The binder covered a surface made of one helix face, an exposed strand edge and the neighbouring loops on a KaiB domain-containing protein from Vulcanisaeta. Every complex here was modelled, and every binding outcome was predicted from those models rather than measured.

The target sequence, possibly one domain of the protein, was: MAKIMIIITSKWDYLKDQLDALCTQVLKAGINCEIKSYDEPEAMKFIIRYGINNGMVRIPQIYIIDNDKVRQVKYRVTNDLKLVIDDFNNPNQ

The starting design, a 63-residue minibinder, was: GLIMRFNIDDLPDQGIHRFTVIITTGDKRLSRIYRTPYVEDEDEKFDAYLEVLRDAARKFAAL

Here is the predicted structure of the unmutated complex.
């Protein structure tokens, strides 16, 4: 069964090109991928349900949906503004 | 990136929910307070929250 990655971004996201590349990479690996802007209605419903942590929403957000289970993919950004994703190496445990 | 902060105060004695929404990116900042009629139903509260967030995002984009 195919998993889906959901990437929520904004027009002010300096990581946009790297997130686009991530989506292309996971599609080649057989994982469906969708990129949504934070201000789209579907994305806002998702943010309200899953994306608020202690009253705060940080954009971008990355999720994997597998059989109705939603998992947030943790990432960090290096000092030279490179996106690093550790959780992607194990998206289906 | 973009940061949004949300706070909801349930104020049944005043008949309202009070939503505080702050959206920031770089030098841009929006801060708004919304007051909606108090509702006990969680689905109605979720719909109010969604409408508040949509309005705040629209106004933020216009800055």
């Amino acid at each position: 069964m195919a998993k889906i990655m959901i990437i929520i971004t904004s027009k002010w996201d300096y990581l946009k090109d790297q997130l686009d590349a991530l989506c292309t990479q996971v599609l080649k690996a057989g994982i469906n991928c969708e990129i949504k802007s934070y201000d789209e209605p579907e994305a806002m419903k998702f943010i309200i349900r899953y994306g608020i942590n202690n009253g705060m929403v940080r954009i971008p957000q990355i999720y994997i949906i597998d059989n109705d289970k939603v998992r947030q993919v943790k990432y960090r950004v290096t000092n030279d503004l490179k996106l690093v994703i550790d959780d992607f190496n194990n998206p289906n445990q | 990136g973009l940061i949004m902060r949300f706070n909801i105060d349930d104020l049944p004695d005043q008949g309202i929910h009070r939503f505080t929404v702050i959206i920031t990116t770089g030098d841009k900042r929006l801060s708004r307070i919304y007051r909606t009629p108090y509702v006990e139903d969680e689905d109605e509260k979720f719909d109010a929250y969604l409408e508040v967030l949509r309005d705040a995002a629209r106004k933020f984009a216009a800055l």

The binder's first strand ran along the target's strand edge, with Leu2, Met4 and Phe6 making backbone hydrogen bonds to target Ile59, Val57 and Gly55, respectively. Its helix laid Phe46, Tyr49, Leu50, Leu53 and Arg54 across the target helix around Met44 and Ile48. Farther along, binder Ala57 met target Tyr38, while binder Phe60 and Thr25 rested against target Trp12. Each step edited the best design so far, called the parent.

Step 1, Ala61Asn in the binder helix, gave a better predicted binder. Alanine had only grazed target Lys11 and Trp12, whereas asparagine hydrogen-bonded to target Tyr38 and Asp39. Its short amide probably suited these polar groups, to which a methyl could offer no hydrogen bond. The variant became the parent.

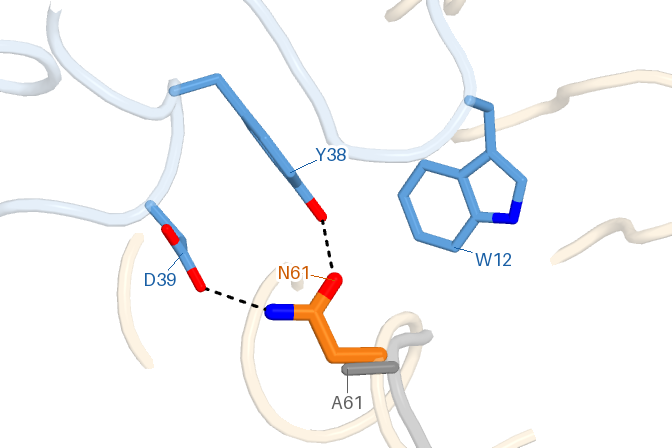
Ala61Asn is shown with the old side chain in gray, the new one in orange, and target Trp12, Tyr38 and Asp39 in blue. In every panel, a dashed line is a polar contact in that particular model; the text goes by what most predictions agree on, which may be fewer bonds.

Step 2 made Asn61Tyr at the same position, and the modelled interaction got much weaker. Asparagine had bonded to target Tyr38 and Asp39, but the tyrosine variant could not be placed reliably, so its contacts were unknown. The ring may have been too large for the site. Asn61 stayed.

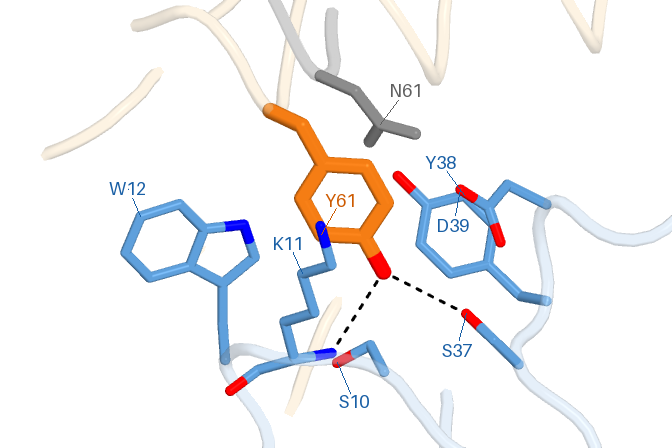
Asn61Tyr is shown among target Lys11, Trp12, Tyr38 and Asp39.

In step 3, the helix edit Phe46Asp scored below the parent and was dropped. The phenyl ring had lain against target Lys45, Ile48 and Arg49, while aspartate held no lasting contact. Binder Tyr49 also left target Ile52, and new contacts elsewhere did not compensate. Despite its positive charges, this target patch apparently favored a nonpolar cover over a short carboxylate.

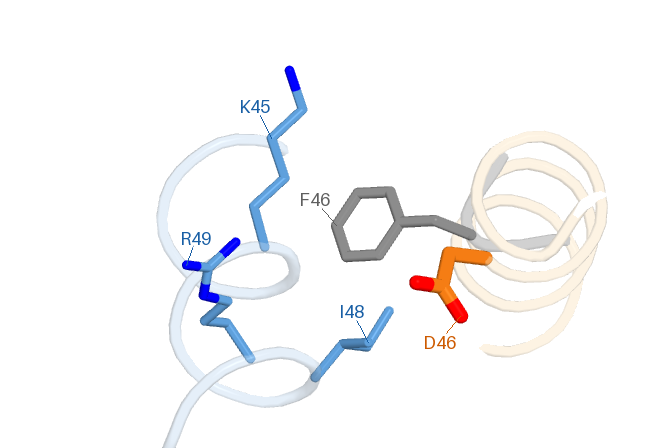
Phe46Asp is shown beside target Lys45, Ile48 and Arg49.

Step 4, Arg18Glu on the second strand, left predicted binding about the same. Neither side chain kept a contact with the target, which probably explained why reversing the charge mattered so little. The parent retained Arg18.

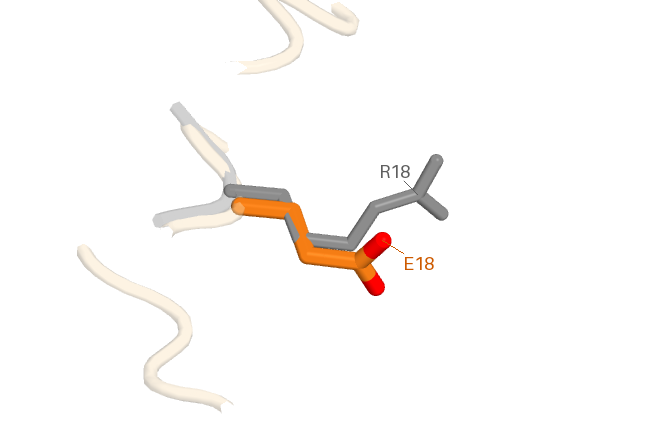
Arg18Glu is shown with no target residue near enough to draw.

Gly1Asn, at the binder's amino terminus, scored level with the parent in step 5. Glycine had brushed target Trp12, Tyr14 and Ile59, and asparagine settled against Tyr14. That closer contact brought no evident benefit, and the edit was not kept.

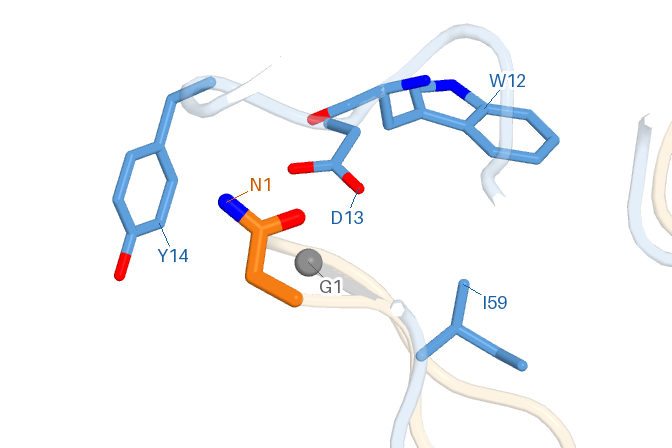
Gly1Asn is shown near target Trp12, Asp13, Tyr14 and Ile59.

With Arg54Leu in the helix, step 6 made the modelled interaction stronger. Arginine had touched only target Met44, while leucine reached Asp39 and Pro41 as well. A compact hydrophobic side chain plausibly fitted the proline and methionine better than a long charged one. Other contacts shifted too, with binder Met4 trading target Ile47 for Met44 and binder Lys28 meeting target Trp12. Leu54 was carried forward.

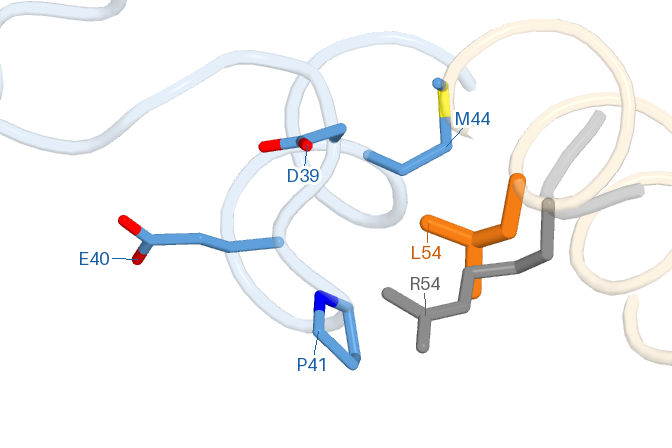
Arg54Leu is shown with target Asp39, Glu40, Pro41 and Met44.

Step 7 introduced Tyr49Thr, also in the helix, and the edit was expected to help binding. Both residues leaned on target Ile48, so the contacts did not explain the gain, though they showed that reaching Ile48 required no large ring. Thr49 entered the parent.

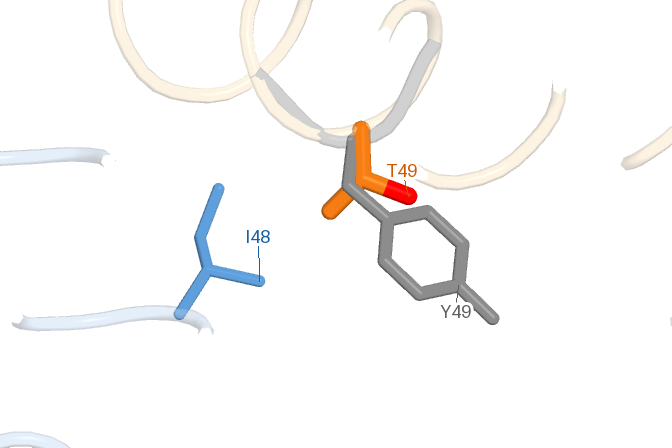
Tyr49Thr is shown next to target Ile48.

Step 8 combined Met4Tyr on the first strand with Asn61Met and produced a far poorer predicted binder. Tyr4 preserved the backbone bond to target Val57 but exchanged contact with Met44 for Tyr38. Met61 still lay against target Tyr38 and Asp39, without asparagine's hydrogen bonds to them. The missing bonds, the bulkier strand residue or both could have been responsible. Neither edit was kept.

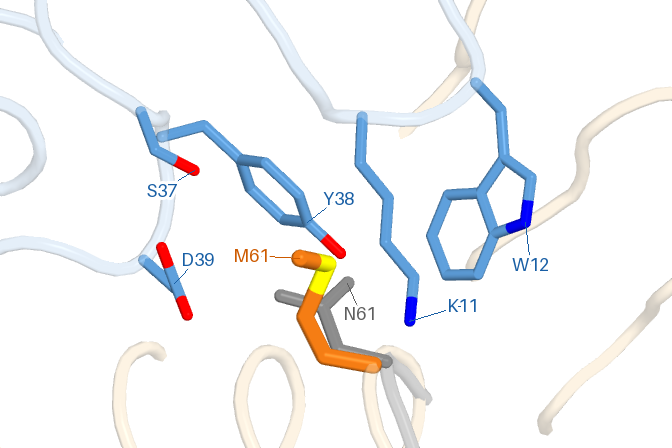
Asn61Met is shown among target Lys11, Trp12, Tyr38 and Asp39.

In step 9, Thr25Asp on the second strand made little difference to the modelled interaction. Threonine's contact with target Trp12 disappeared, and binder Leu2, Lys28 and Phe60 lost touch with that ring too. This suggested that packing around Trp12 contributed less than its many neighbours implied. The parent kept Thr25.

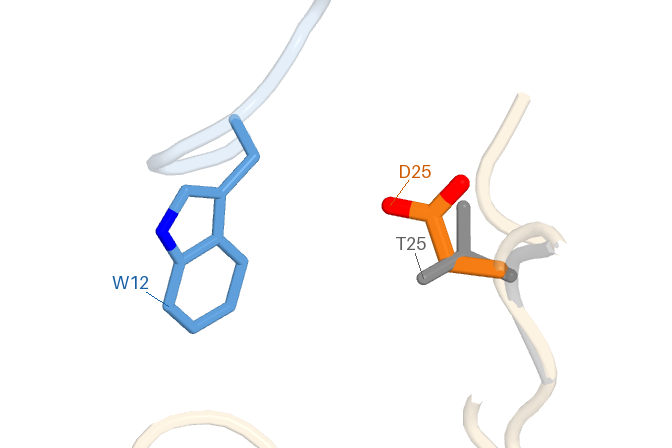
Thr25Asp is shown beside target Trp12.

Step 10, Lys28Arg on the third strand, was expected neither to help nor to hurt. Both long, positively charged side chains rested on target Trp12 and seemed interchangeable there. Lys28 remained.

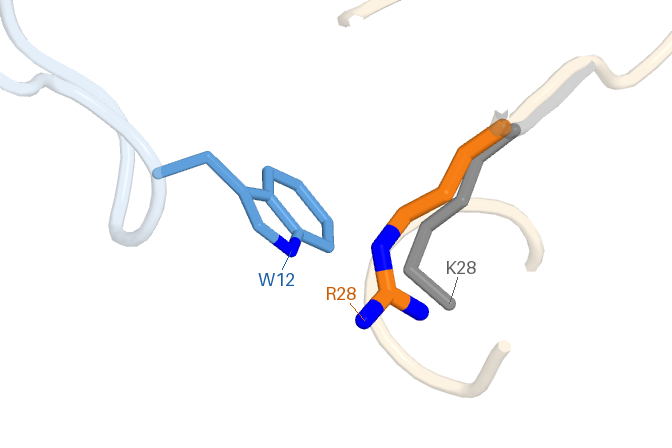
Lys28Arg is shown with target Trp12.

Step 11 paired Gly1Met at the terminus with Phe6Leu on the first strand, and the variant scored above the parent. Where glycine had skimmed target Tyr14 and Ile59, methionine lay against Arg58, a contact that binder Ile3 gave up. Leu6 held the backbone bond to target Gly55 but lost phenylalanine's contact with Ile52, and binder Leu2 picked up target Ser10. Packing methionine along the arginine may have helped, although neither edit was tested alone. Both were carried forward.

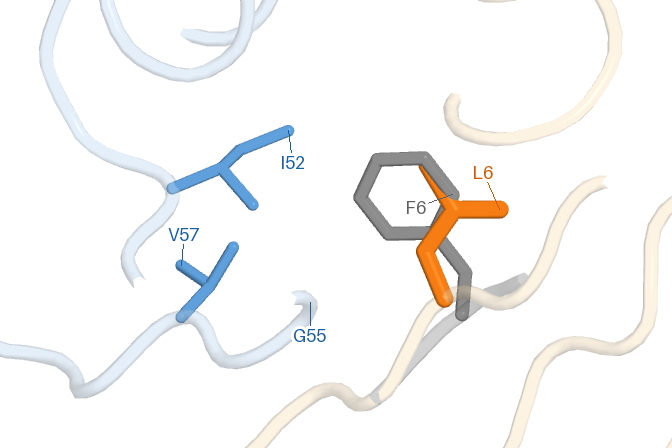
Phe6Leu is shown near target Ile52, Gly55 and Val57.

Arg18Glu and Asn61Asp together gave a comparable predicted binder in step 12. Position 18 again made no lasting target contact. Asp61 kept the hydrogen bonds to target Lys11 and Tyr38 and added one to Trp12, but it lost the bond to Asp39 and put a negative charge close to that carboxylate. The pair was not adopted.

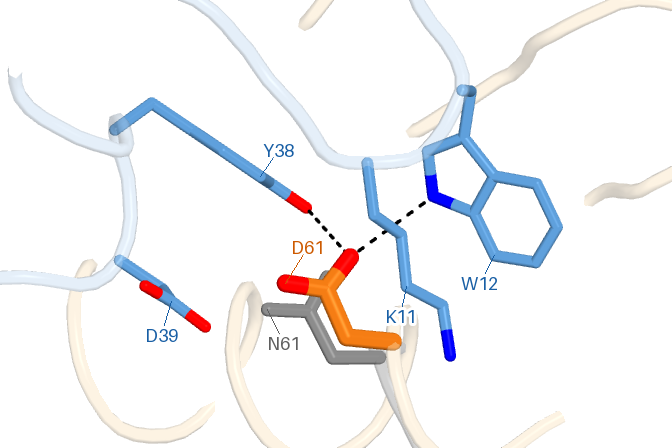
Asn61Asp is shown with target Lys11, Trp12, Tyr38 and Asp39.

Step 13 made Asn61Asp alone, which also scored alongside the parent. The same hydrogen bonds formed, and as in the paired variant, binder Leu2 slipped away from target Ser10 and Trp12. Glu18 therefore seemed not to have masked any effect. The new bond to target Trp12 may have offset repulsion from Asp39, leaving either short polar residue acceptable. Asn61 was retained.

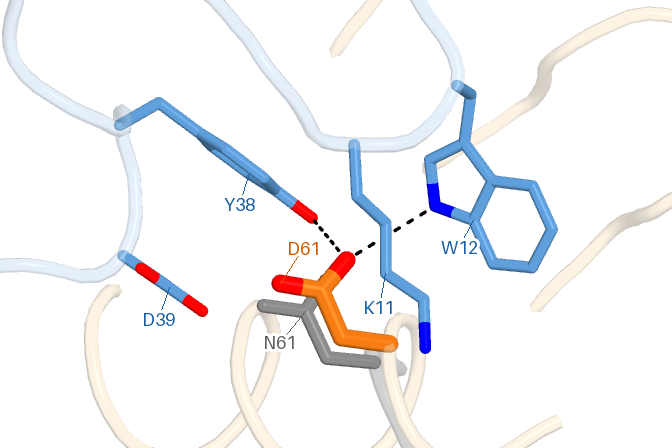
The single edit Asn61Asp is shown among target Lys11, Trp12, Tyr38 and Asp39.

In step 14, Leu2Tyr on the first strand and Leu54Asn in the helix were together expected to hurt binding severely. Leu2 had nestled among target Ser10, Trp12, Tyr38 and Ile59, and Leu54 had covered target Asp39, Pro41 and Met44. The variant yielded no trustworthy arrangement of the complex. Crowding at position 2 and lost hydrophobic contact at position 54 were both plausible, but could not be separated. Both leucines stayed.

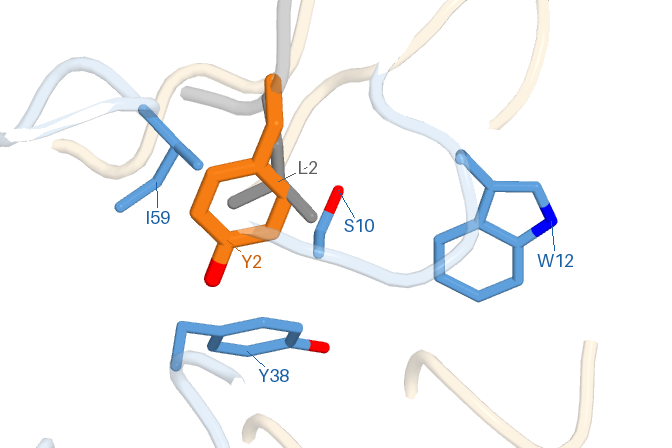
Leu2Tyr is shown among target Ser10, Trp12, Tyr38 and Ile59.

The modelled interaction held steady with Arg5Glu, the first-strand edit of step 15. Glutamate lay against target Met56 as arginine had, although binder Ile3 lost its own contact with that residue. The sign of the charge appeared unimportant here, and the parent kept Arg5.

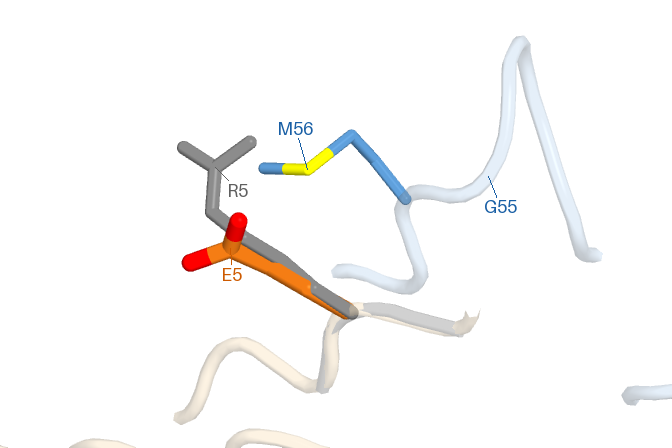
Arg5Glu is shown beside target Gly55 and Met56.

Step 16 made two helix edits, Ala57Thr and Phe60Met, and scored about even with the parent. Threonine met target Tyr38 and Asp39 just as alanine had, and methionine replaced the phenyl ring against target Trp12. Binder Leu2 lost target Ser10, but the preserved helix contacts probably explained the tolerance. Neither edit was taken up.

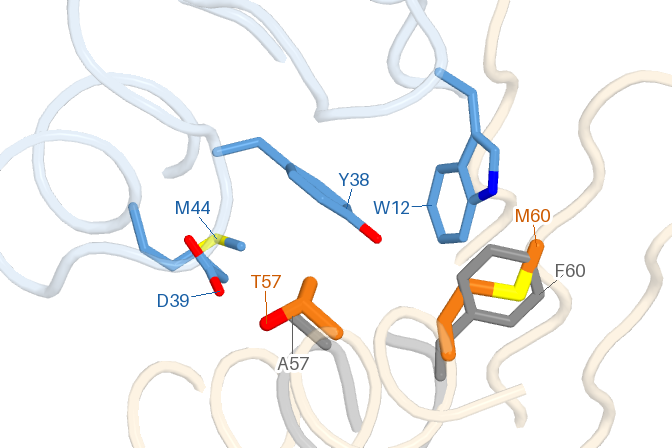
Ala57Thr and Phe60Met are shown with target Trp12, Tyr38, Asp39 and Met44.

Step 17 joined Met1Ile at the terminus with Ile3Val on the first strand, and the modelled interaction got weaker. Ile1 lost methionine's contact with target Arg58 and only brushed Tyr14, Ile59, Pro60 and Tyr75. Val3 still touched target Met56, while binder Leu2 left target Ser10. The shorter, branched residue at position 1 may have been unable to reach the arginine, but the smaller valine could also have contributed. The parent stood.

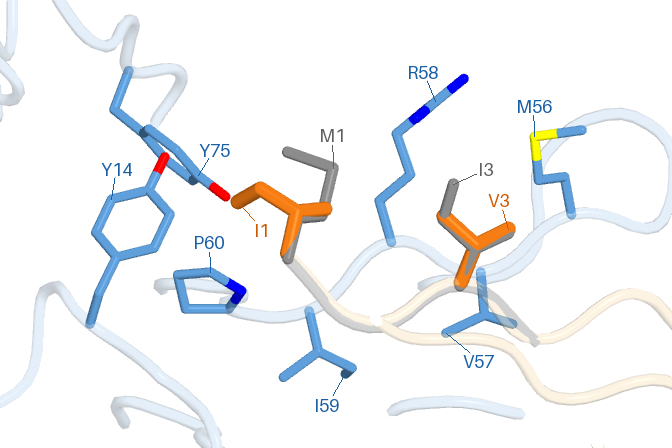
Met1Ile and Ile3Val are shown near target Tyr14, Met56, Arg58, Ile59, Pro60 and Tyr75.

The best design overall came from step 11 and carried Gly1Met, Phe6Leu, Tyr49Thr, Arg54Leu and Ala61Asn. It was a far better predicted binder than the start, with a confidently modelled interface.

Its sequence was: MLIMRLNIDDLPDQGIHRFTVIITTGDKRLSRIYRTPYVEDEDEKFDATLEVLLDAARKFNAL

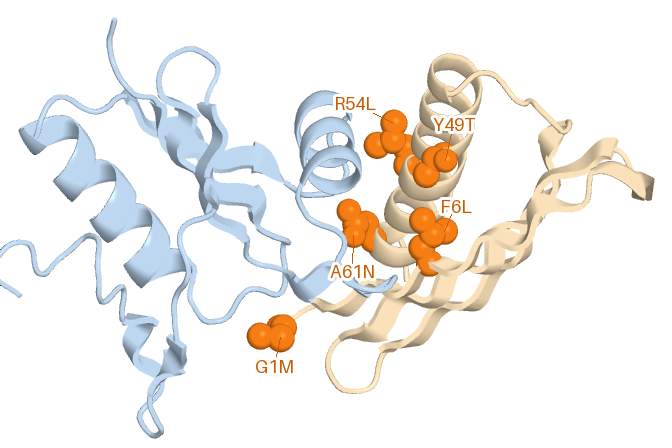
The whole final complex is shown with the target in pale blue, the binder in pale orange and the side chains that differ from the start as orange spheres.

Against this target, the predictions favored a binder that paired a strand with the edge from Gly55 to Ile59 and laid a largely hydrophobic helix face over Met44 and Ile48. Binder positions 2, 4 and 6 supplied the backbone bonds. Methionine at 1 and 4 and leucine at 2 and 6 were preferred, though only on the evidence of paired edits. On the binder helix, single edits supported phenylalanine at 46, threonine over tyrosine at 49 and leucine at 54, beside the untested Leu50 and Leu53. Position 61 did best with a short hydrogen-bonding residue, asparagine or aspartate, facing target Tyr38. Charge reversals at binder positions 5 and 18 and the substitutions tried at 25, 28, 57 and 60 mattered little.

The predictions disfavored aspartate at 46 and, strongly, tyrosine at 61. They also argued strongly against Met4Tyr with Asn61Met and Leu2Tyr with Leu54Asn, and less sharply against Met1Ile with Ile3Val.